Side-chain replacements in a minibinder against a HicB-like antitoxin

The target was the HicB-like antitoxin of toxin-antitoxin system domain-containing protein from a Gammaproteobacteria bacterium.

Target sequence: MKYLAVVELGDNETAFGVSVPDVEGFFSAGDTFEDALTKASEGLQSHIELLLELGGELPKPSDIGTHTLTNFGENHIVSFIDIDMNFDKKERVNISLPRHILKYMDKEVESNPKYKDRSDFIAKTALEKRYA

Starting binder: SAYDEAMEALEEAFEKVLAALAKEEPDADEVRALFGEFSERAGEAVLEASEEGRPDALRVIFIHIKPIHKAGFSDPAGFADLNKAILLGPMNN

Computed backbone of the complex, before any changes:
């Protein structure tokens, strides 16, 4: 998942600064453009994990054309930060579900390309319920 | 107002961080502790800005972290703590 990142250039008095318009309140800084983005990439990954742990919603990435960039200072560069959506290691668990629920899930997996399999259906619908 | 007081406290905490970094041999534990205080004031400023409908606290915080990093505070854990304080401030601990 890719988030728009805005890098404000540094000068003699200030470092490079990174903000992510779709993740308000996340900030990063660095000595160079690359350093700032590297720190922002690692920091944003951890920040989103914390946000979800606290019961917050996964921020929805938006297109660059939906943001007003006038609030990012005079010298800025637009970039992207790629977030690995595999936050936790998968664990194998055994569950028992009513047969009519299993049939419903199988029908949704078959007819809806959003869902890869039963496990994916369970994970995504649980996230949707938590963030609805 | 509470917002004005929060922004003044943020500025004072910022000044303390810079002063500690300007020492001939900065004390890493002192700098980290003062940046923690700056982070707490940042969370409070965001809370007060939200309550008064003032969106500019986040921009001010961002403007202030750039000179802090330039002056020598680059600890990723410190910045993670700042981001956490901003996130938790409006949630009212």
């Amino acid at each position: 998942m890719k988030y728009l990142a805005v890098v404000e250039l540094g000068d003699n008095e200030t470092a490079f600064g990174v903000s992510v318009p779709d993740v308000e309140g996340f900030f990063s800084a660095g000595d160079t453009f690359e350093d700032a983005l590297t720190k922002a990439s690692e920091g944003l990954q951890s920040h989103i994990e914390l946000l979800l742990e606290l019961g917050g919603e996964l921020p929805k990435p938006s297109d660059i054309g939906t943001h007003t960039l006038t609030n990012f200072g005079e010298n800025h560069i637009v970039s992207f930060i790629d977030i690995d959506m595999n936050f936790d290691k998968k664990e194998r668990v055994n569950i028992s579900l009513p047969r009519h629920i299993l049939k419903y899930m199988d029908k949704e997996v078959e007819s809806n390309p959003k869902y890869k399999d039963r496990s994916d259906f369970i994970a995504k619908t649980a996230l949707e319920k938590r963030y609805a | 107002s509470a917002y004005d007081e929060a922004m003044e406290a943020l500025e004072e905490a910022f000044e303390k961080v810079l002063a500690a970094l300007a020492k001939e041999e900065p004390d890493a534990d002192e700098v980290r502790a003062l940046f923690g205080e700056f982070s707490e004031r940042a969370g409070e400023a965001v809370l007060e800005a939200s309550e008064e409908g003032r969106p500019d606290a986040l921009r001010v915080i961002f403007i202030h972290i750039k000179p802090i990093h330039k002056a020598g505070f680059s600890d990723p854990a410190g910045f993670a703590d700042l981001n956490k304080a901003i996130l938790l401030g409006p949630m009212n601990n």

All structures and effects described here came from computational predictions, and none was measured.

Round 1. As a result of Asp81Leu, predicted affinity held about level. This position in the binder's fourth helix made no steady contact with the target as either residue, so trading a charge for a hydrophobic side chain had little to act on. The starting design remained the running best.

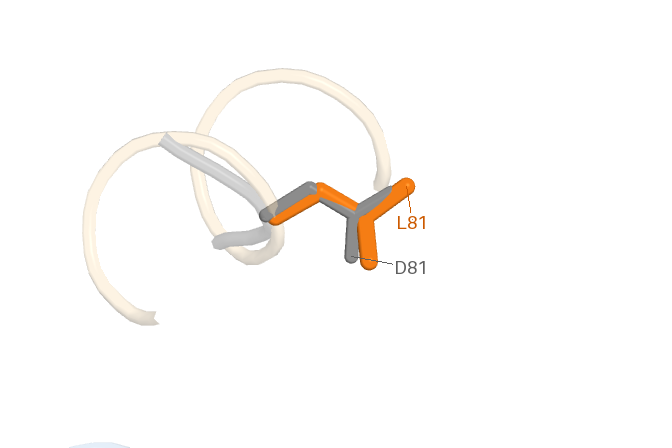
Asp81Leu, with the old side chain gray and the new one orange; target residues, blue in these close-ups, are too distant to appear here. Only one of the repeated predictions is pictured each time, with dashes for its possible hydrogen bonds; only those that persist from model to model count as bonds in the text.

Round 2. Introduced into the binder, Lys70Leu gave a severely compromised predicted affinity. From the third helix, the lysine had hydrogen-bonded to the backbone of target Asp11 and lain along the loop from Asn12 to Ala15. The leucine variant had no reliable binding pose, which left the cause unclear, and it was dropped.

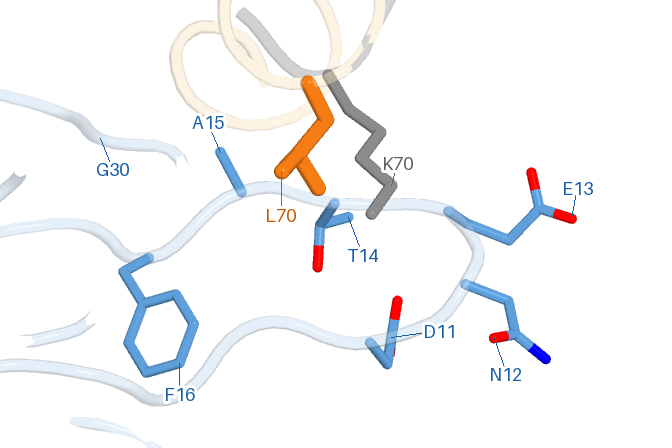
Lys70Leu, overlaid on the earlier design's pose, with the target's Asp11 to Phe16 and Gly30.

Round 3. With Asn83Gln, the complex was expected to form far less readily. The asparagine, in the fourth helix, had rested against target Phe26 and hydrogen-bonded to the backbone of Phe27. Glutamine offers the same amide on a longer arm, yet this variant could not be placed with confidence. The site probably needed that amide at a particular distance, and Asn83 stayed.

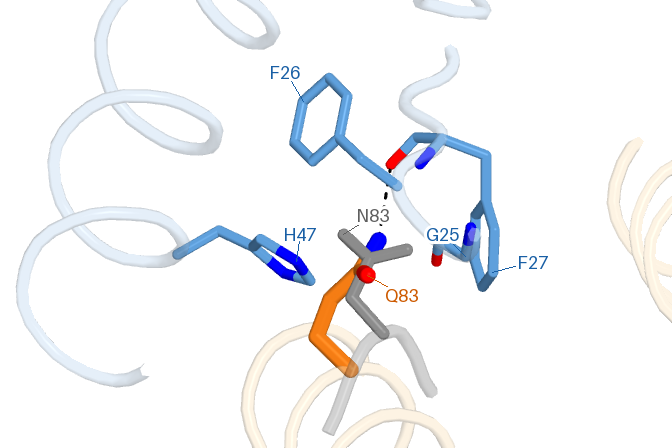
Asn83Gln beside the target's Gly25, Phe26, Phe27 and His47.

Round 4. When Pro67Lys was modeled, the complex was stabilized. Both residues touched target Thr14, while the binder's neighboring Lys66 lost a hydrogen bond to the Leu9 backbone and its packing against Ala15, so added contacts did not explain the gain. Proline lacks a backbone NH and tends to kink helices, and removing it may have let the third helix sit better. This variant became the running best.

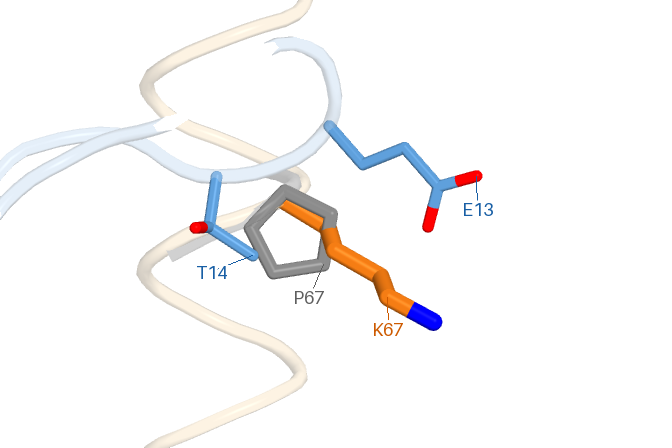
Pro67Lys beside the target's Glu13 and Thr14.

Round 5. As a result of Pro90Leu, predicted affinity increased. The proline, near the end of the fourth helix, had made no lasting contact, whereas leucine reached target Glu24. Even an acidic residue has methylene groups that a nonpolar neighbor can cover. That contact, a more regular helix, or both may have helped. The running best now carried Pro67Lys/Pro90Leu.

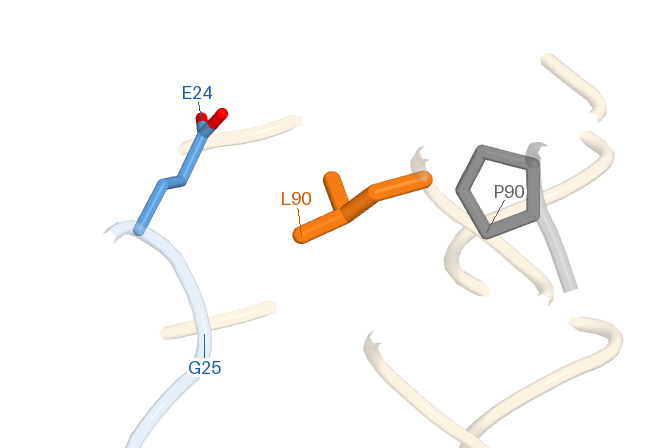
Pro90Leu beside the target's Glu24 and Gly25.

Round 6. Introduced into the binder, Met91Leu left computed affinity essentially conserved. At the end of the fourth helix, methionine had touched target Leu54, and leucine touched Leu51 as well. Either side chain apparently suited this greasy patch on a target helix. The added contact brought no clear benefit, so Met91 was retained.

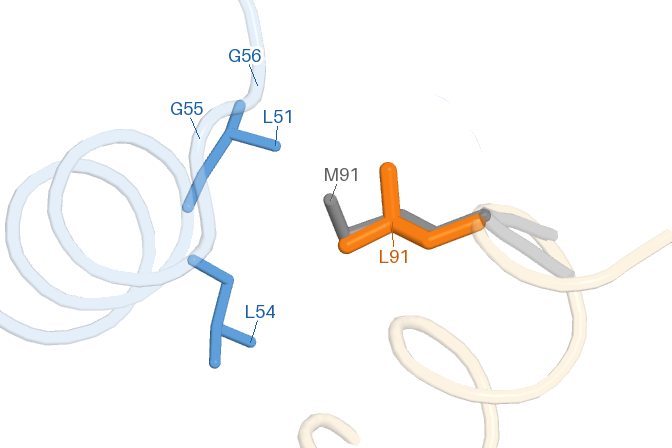
Met91Leu beside the target's Leu51, Leu54, Gly55 and Gly56.

Round 7. With Ile65Lys, the complex was predicted to form less readily. The isoleucine, in the third helix, had packed against target Phe27. Lysine still did so, and added a hydrogen bond to its backbone and a contact with Ser28. Elsewhere, the binder's Arg59 lost its hydrogen bond to the backbone of target Asn71, and His69 switched its hydrogen bond from target Lys39 to Asp31. The cost of partly burying a charge beside an aromatic ring may have outweighed the new contacts. Ile65 was kept.

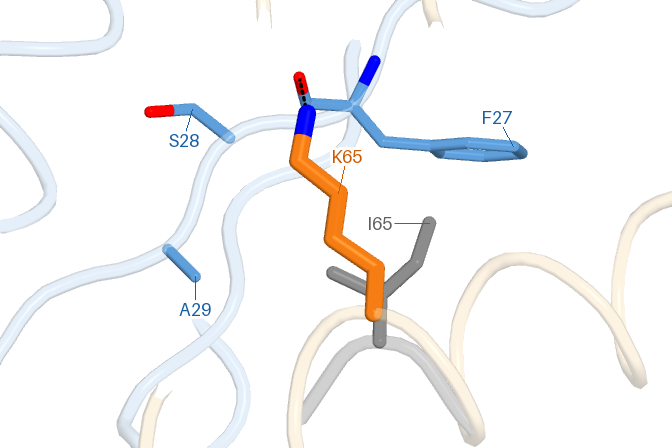
Ile65Lys beside the target's Phe27, Ser28 and Ala29.

Round 8. When Lys67His was modeled, the complex was largely unaffected. Histidine kept the contact with target Thr14 and also met Glu13, hydrogen-bonding to its backbone. Such a bond may be worth little where water can make it just as well. The running best kept Lys67.

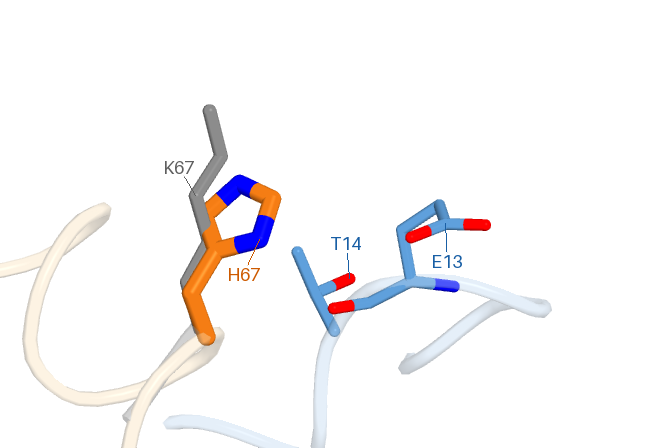
Lys67His beside the target's Glu13 and Thr14.

Round 9. As a result of Phe62Val, predicted affinity decreased. From the third helix, the ring had covered target Glu8, Gly17, Val18 and Ser19, all on strands, along with Phe27. Valine reached only Phe27, and the binder's Ile61 lost touch with that residue. Glycine and serine leave room for a broad side chain to lie against a sheet, and valine was probably too small to fill it. Phe62 stayed.

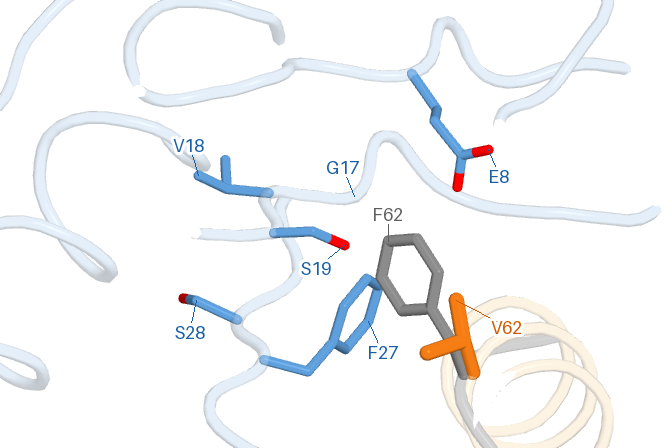
Phe62Val beside the target's Glu8, Gly17 to Ser19, Phe27 and Ser28.

Round 10. Introduced into the binder, His69Gln sharply compromised predicted affinity. This third-helix histidine had packed against target Ala15, Ala29, Gly30 and Asp31 and hydrogen-bonded to Lys39. With glutamine the binder shifted: the residue still touched Ala29 but now bonded to the backbones of Ala15 and Ser28, and the binder's Arg59 lost its salt bridge to target Glu8. A flat, polar ring seemed to seat the helix on these small residues better than a flexible amide did. The replacement was discarded.

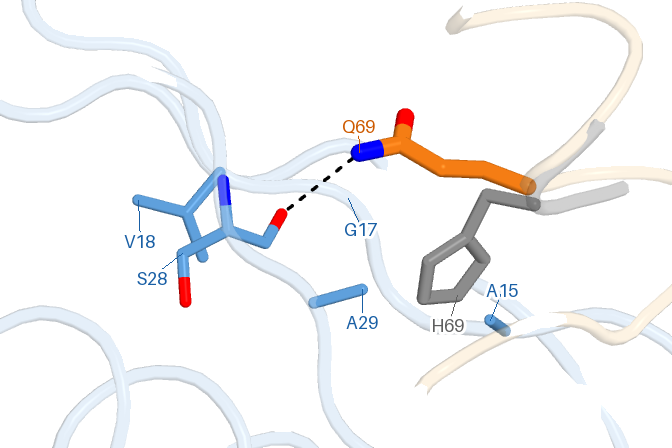
His69Gln, with the old binder overlaid on the new pose, beside the target's Ala15, Gly17, Val18, Ser28 and Ala29.

Round 11. With Ile86Ala, the complex was expected to form less readily. The isoleucine had reached from the fourth helix to target Gly25 and Phe27, while alanine touched only Gly25. The binder's Asn83 picked up packing against Phe27, but that apparently could not make up for the missing hydrophobic bulk. Ile86 was retained.

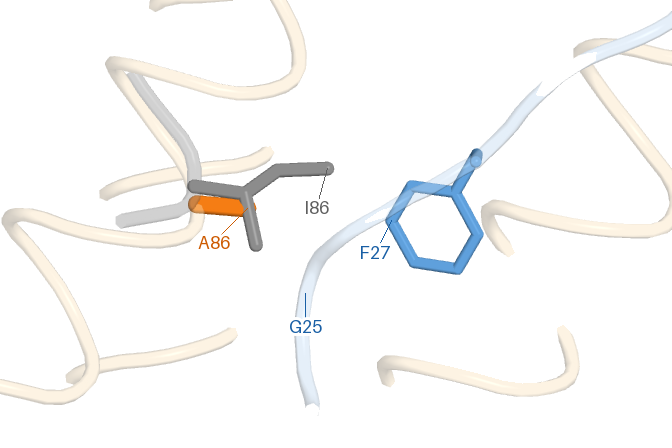
Ile86Ala beside the target's Gly25 and Phe27.

Round 12. When Phe79Val was modeled, the complex was about as stable as before. The fourth-helix phenylalanine had leaned on target Ala29, whereas valine only grazed Phe27 and Ser28. Nearby contacts rearranged, with the binder's Asn83 gaining packing on target Phe27 and Ile65 losing it. This ring appeared much more dispensable than the one at position 62, but the running best did not change.

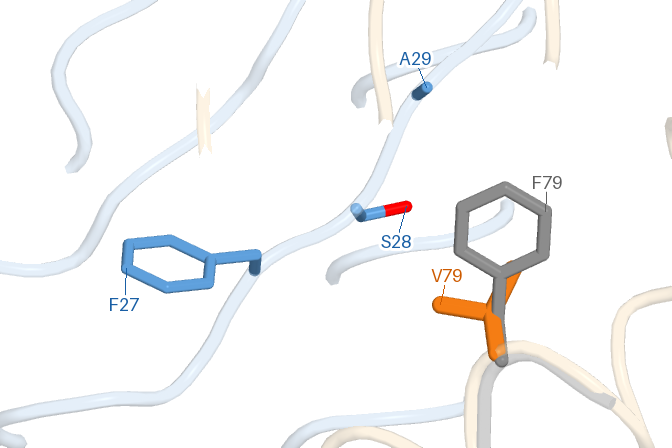
Phe79Val beside the target's Phe27, Ser28 and Ala29.

Round 13. As a result of Leu90Val, computed affinity held roughly steady. Valine preserved the contact with target Glu24, and the binder's Leu58 and Met91 picked up target Gly25 and Leu51, respectively. The earlier gain over proline therefore did not seem to require leucine's exact shape. Leu90 was carried forward.

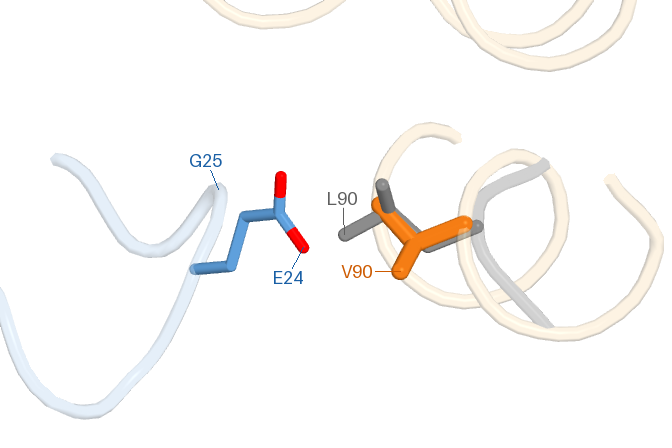
Leu90Val beside the target's Glu24 and Gly25.

Round 14. Introduced into the binder, Lys67Tyr gave a predicted affinity that was about the same. Tyrosine touched target Glu13 as well as Thr14, and the binder's Lys66 regained its bond to the target Leu9 backbone while Arg59 lost its bond to Asn71. With lysine, histidine and tyrosine all faring alike, removing proline looked like the real source of the gain in round 4. Lys67 stayed.

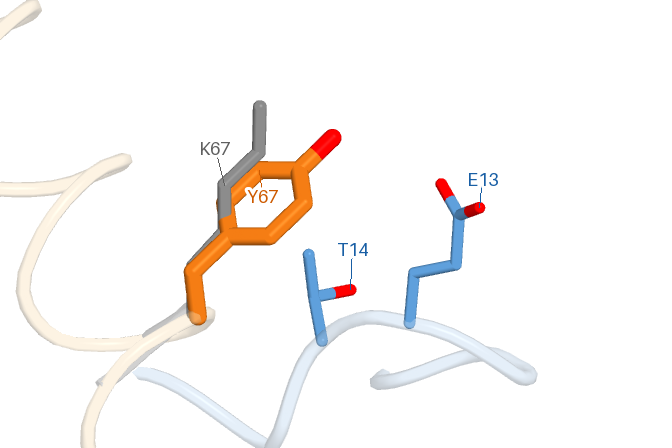
Lys67Tyr beside the target's Glu13 and Thr14.

Round 15. With Glu40Lys, the complex was predicted to form about as readily. Neither residue at this position in the binder's second helix had a steady contact with the target, which probably explains why reversing the charge mattered so little. The replacement was not adopted.

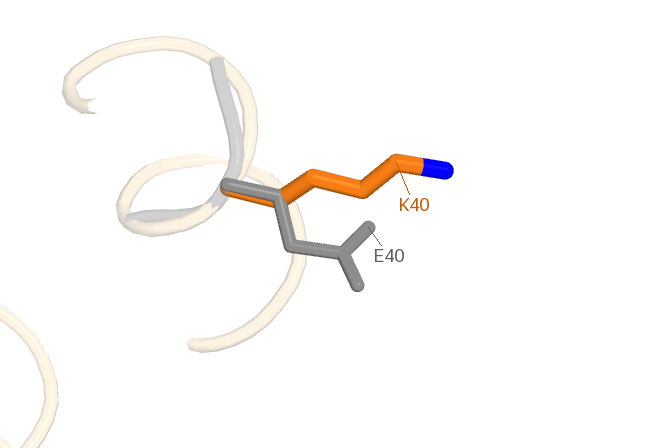
Glu40Lys, with no target residue near enough to be drawn.

Round 16. When Lys70Ile was modeled, the complex was essentially unaffected. Isoleucine gave up the hydrogen bond to target Asp11 and the contact with Asn12 but still packed on Glu13, Thr14 and Ala15. The binder's His69 again moved its hydrogen bond from target Lys39 to Asp31. Losing lysine's charge and hydrogen bond thus could not by itself account for leucine's result in round 2. The running best kept Lys70.

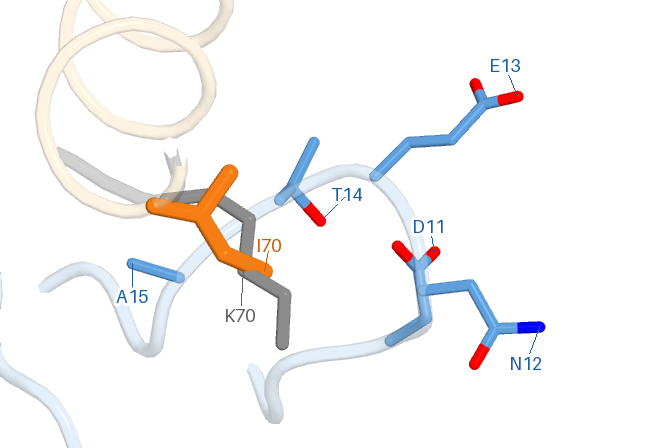
Lys70Ile beside the target's Asp11 to Ala15.

Round 17. As a result of Lys70Val, predicted affinity barely moved. Of the loop that lysine had covered, valine touched only target Glu13 and Thr14, and the binder's Arg59 lost its bond to target Asn71. Valine and isoleucine both branch closer to the backbone than leucine does, so shape may have mattered, but the contacts did not settle why leucine fared so differently. Lys70 again stayed.

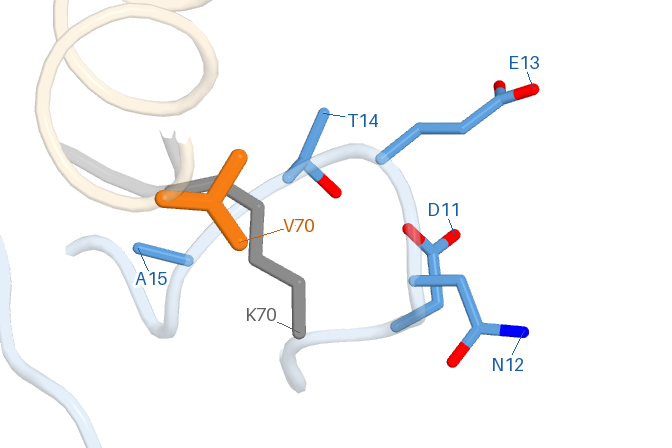
Lys70Val beside the target's Asp11 to Ala15.

Round 18. Introduced into the binder, Lys66Asp greatly compromised predicted affinity. The lysine, in the third helix, had formed a salt bridge with target Glu8, packed on Thr14 and Gly17, and made a main-chain hydrogen bond with Ala15. The variant yielded no dependable pose. Aspartate probably lost the packing through its shortness and set a repelling charge near Glu8. It was not kept.

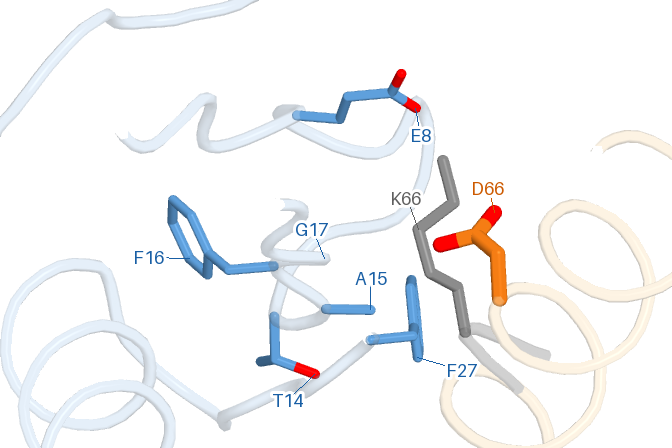
Lys66Asp beside the target's Glu8, Thr14 to Gly17 and Phe27.

Round 19. With Gly78Ser, the complex was expected to form about as readily. Neither residue at this fourth-helix position touched the target consistently. The binder's adjacent Phe79 lost its contact with target Ala29 at no clear cost, in line with round 12. Gly78 was retained.

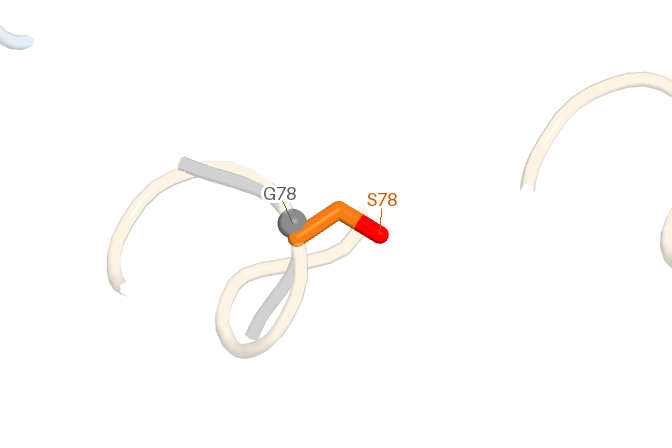
Gly78Ser, with no target residue near enough to be drawn.

The best design overall was the one from round 5, carrying Pro67Lys/Pro90Leu. It had a confidently modeled interface and was predicted to bind far better than the starting design.

Final binder: SAYDEAMEALEEAFEKVLAALAKEEPDADEVRALFGEFSERAGEAVLEASEEGRPDALRVIFIHIKKIHKAGFSDPAGFADLNKAILLGLMNN

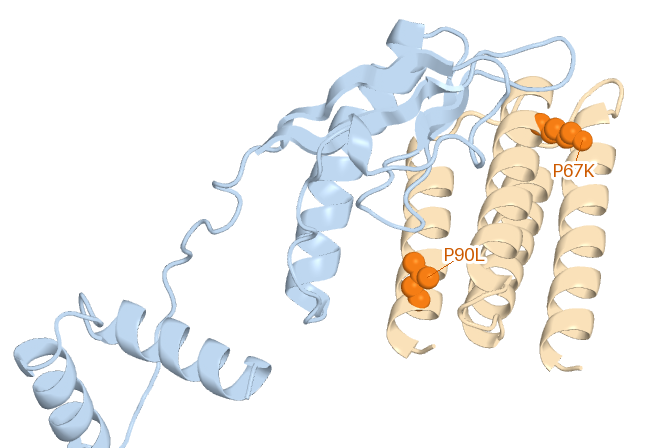
The whole final complex, with the target pale blue, the binder pale orange and the side chains that differ from the start as orange spheres.

Against this target, the predictions favored an interface carried by the binder's third and fourth helices, with hydrophobic bulk around target Phe27. That meant a broad ring at binder position 62 to cover the adjoining strands and substantial aliphatic side chains at 65 and 86. They also favored a long, positive side chain at 66 facing target Glu8, histidine at 69 over target Ala29 and Gly30, and the short amide of asparagine at 83 against the target Phe27 backbone. The binder's Arg59 paired with target Glu8, and Leu87 lay on target His47, Leu50 and Leu51, but neither was tested.

Other positions were more forgiving. Lysine, histidine or tyrosine served at 67, leucine or valine at 90, methionine or leucine at 91, phenylalanine or valine at 79, and lysine, isoleucine or valine at 70. Replacements at 40, 78 and 81, which made no steady contact, changed little.

The predictions argued against proline at 67 and 90, smaller side chains at 62 and 86, lysine at 65, aspartate at 66, leucine at 70, and glutamine at 69 or 83. Extra contacts alone were a poor guide, since both modeled gains came from replacing a proline within a binding helix.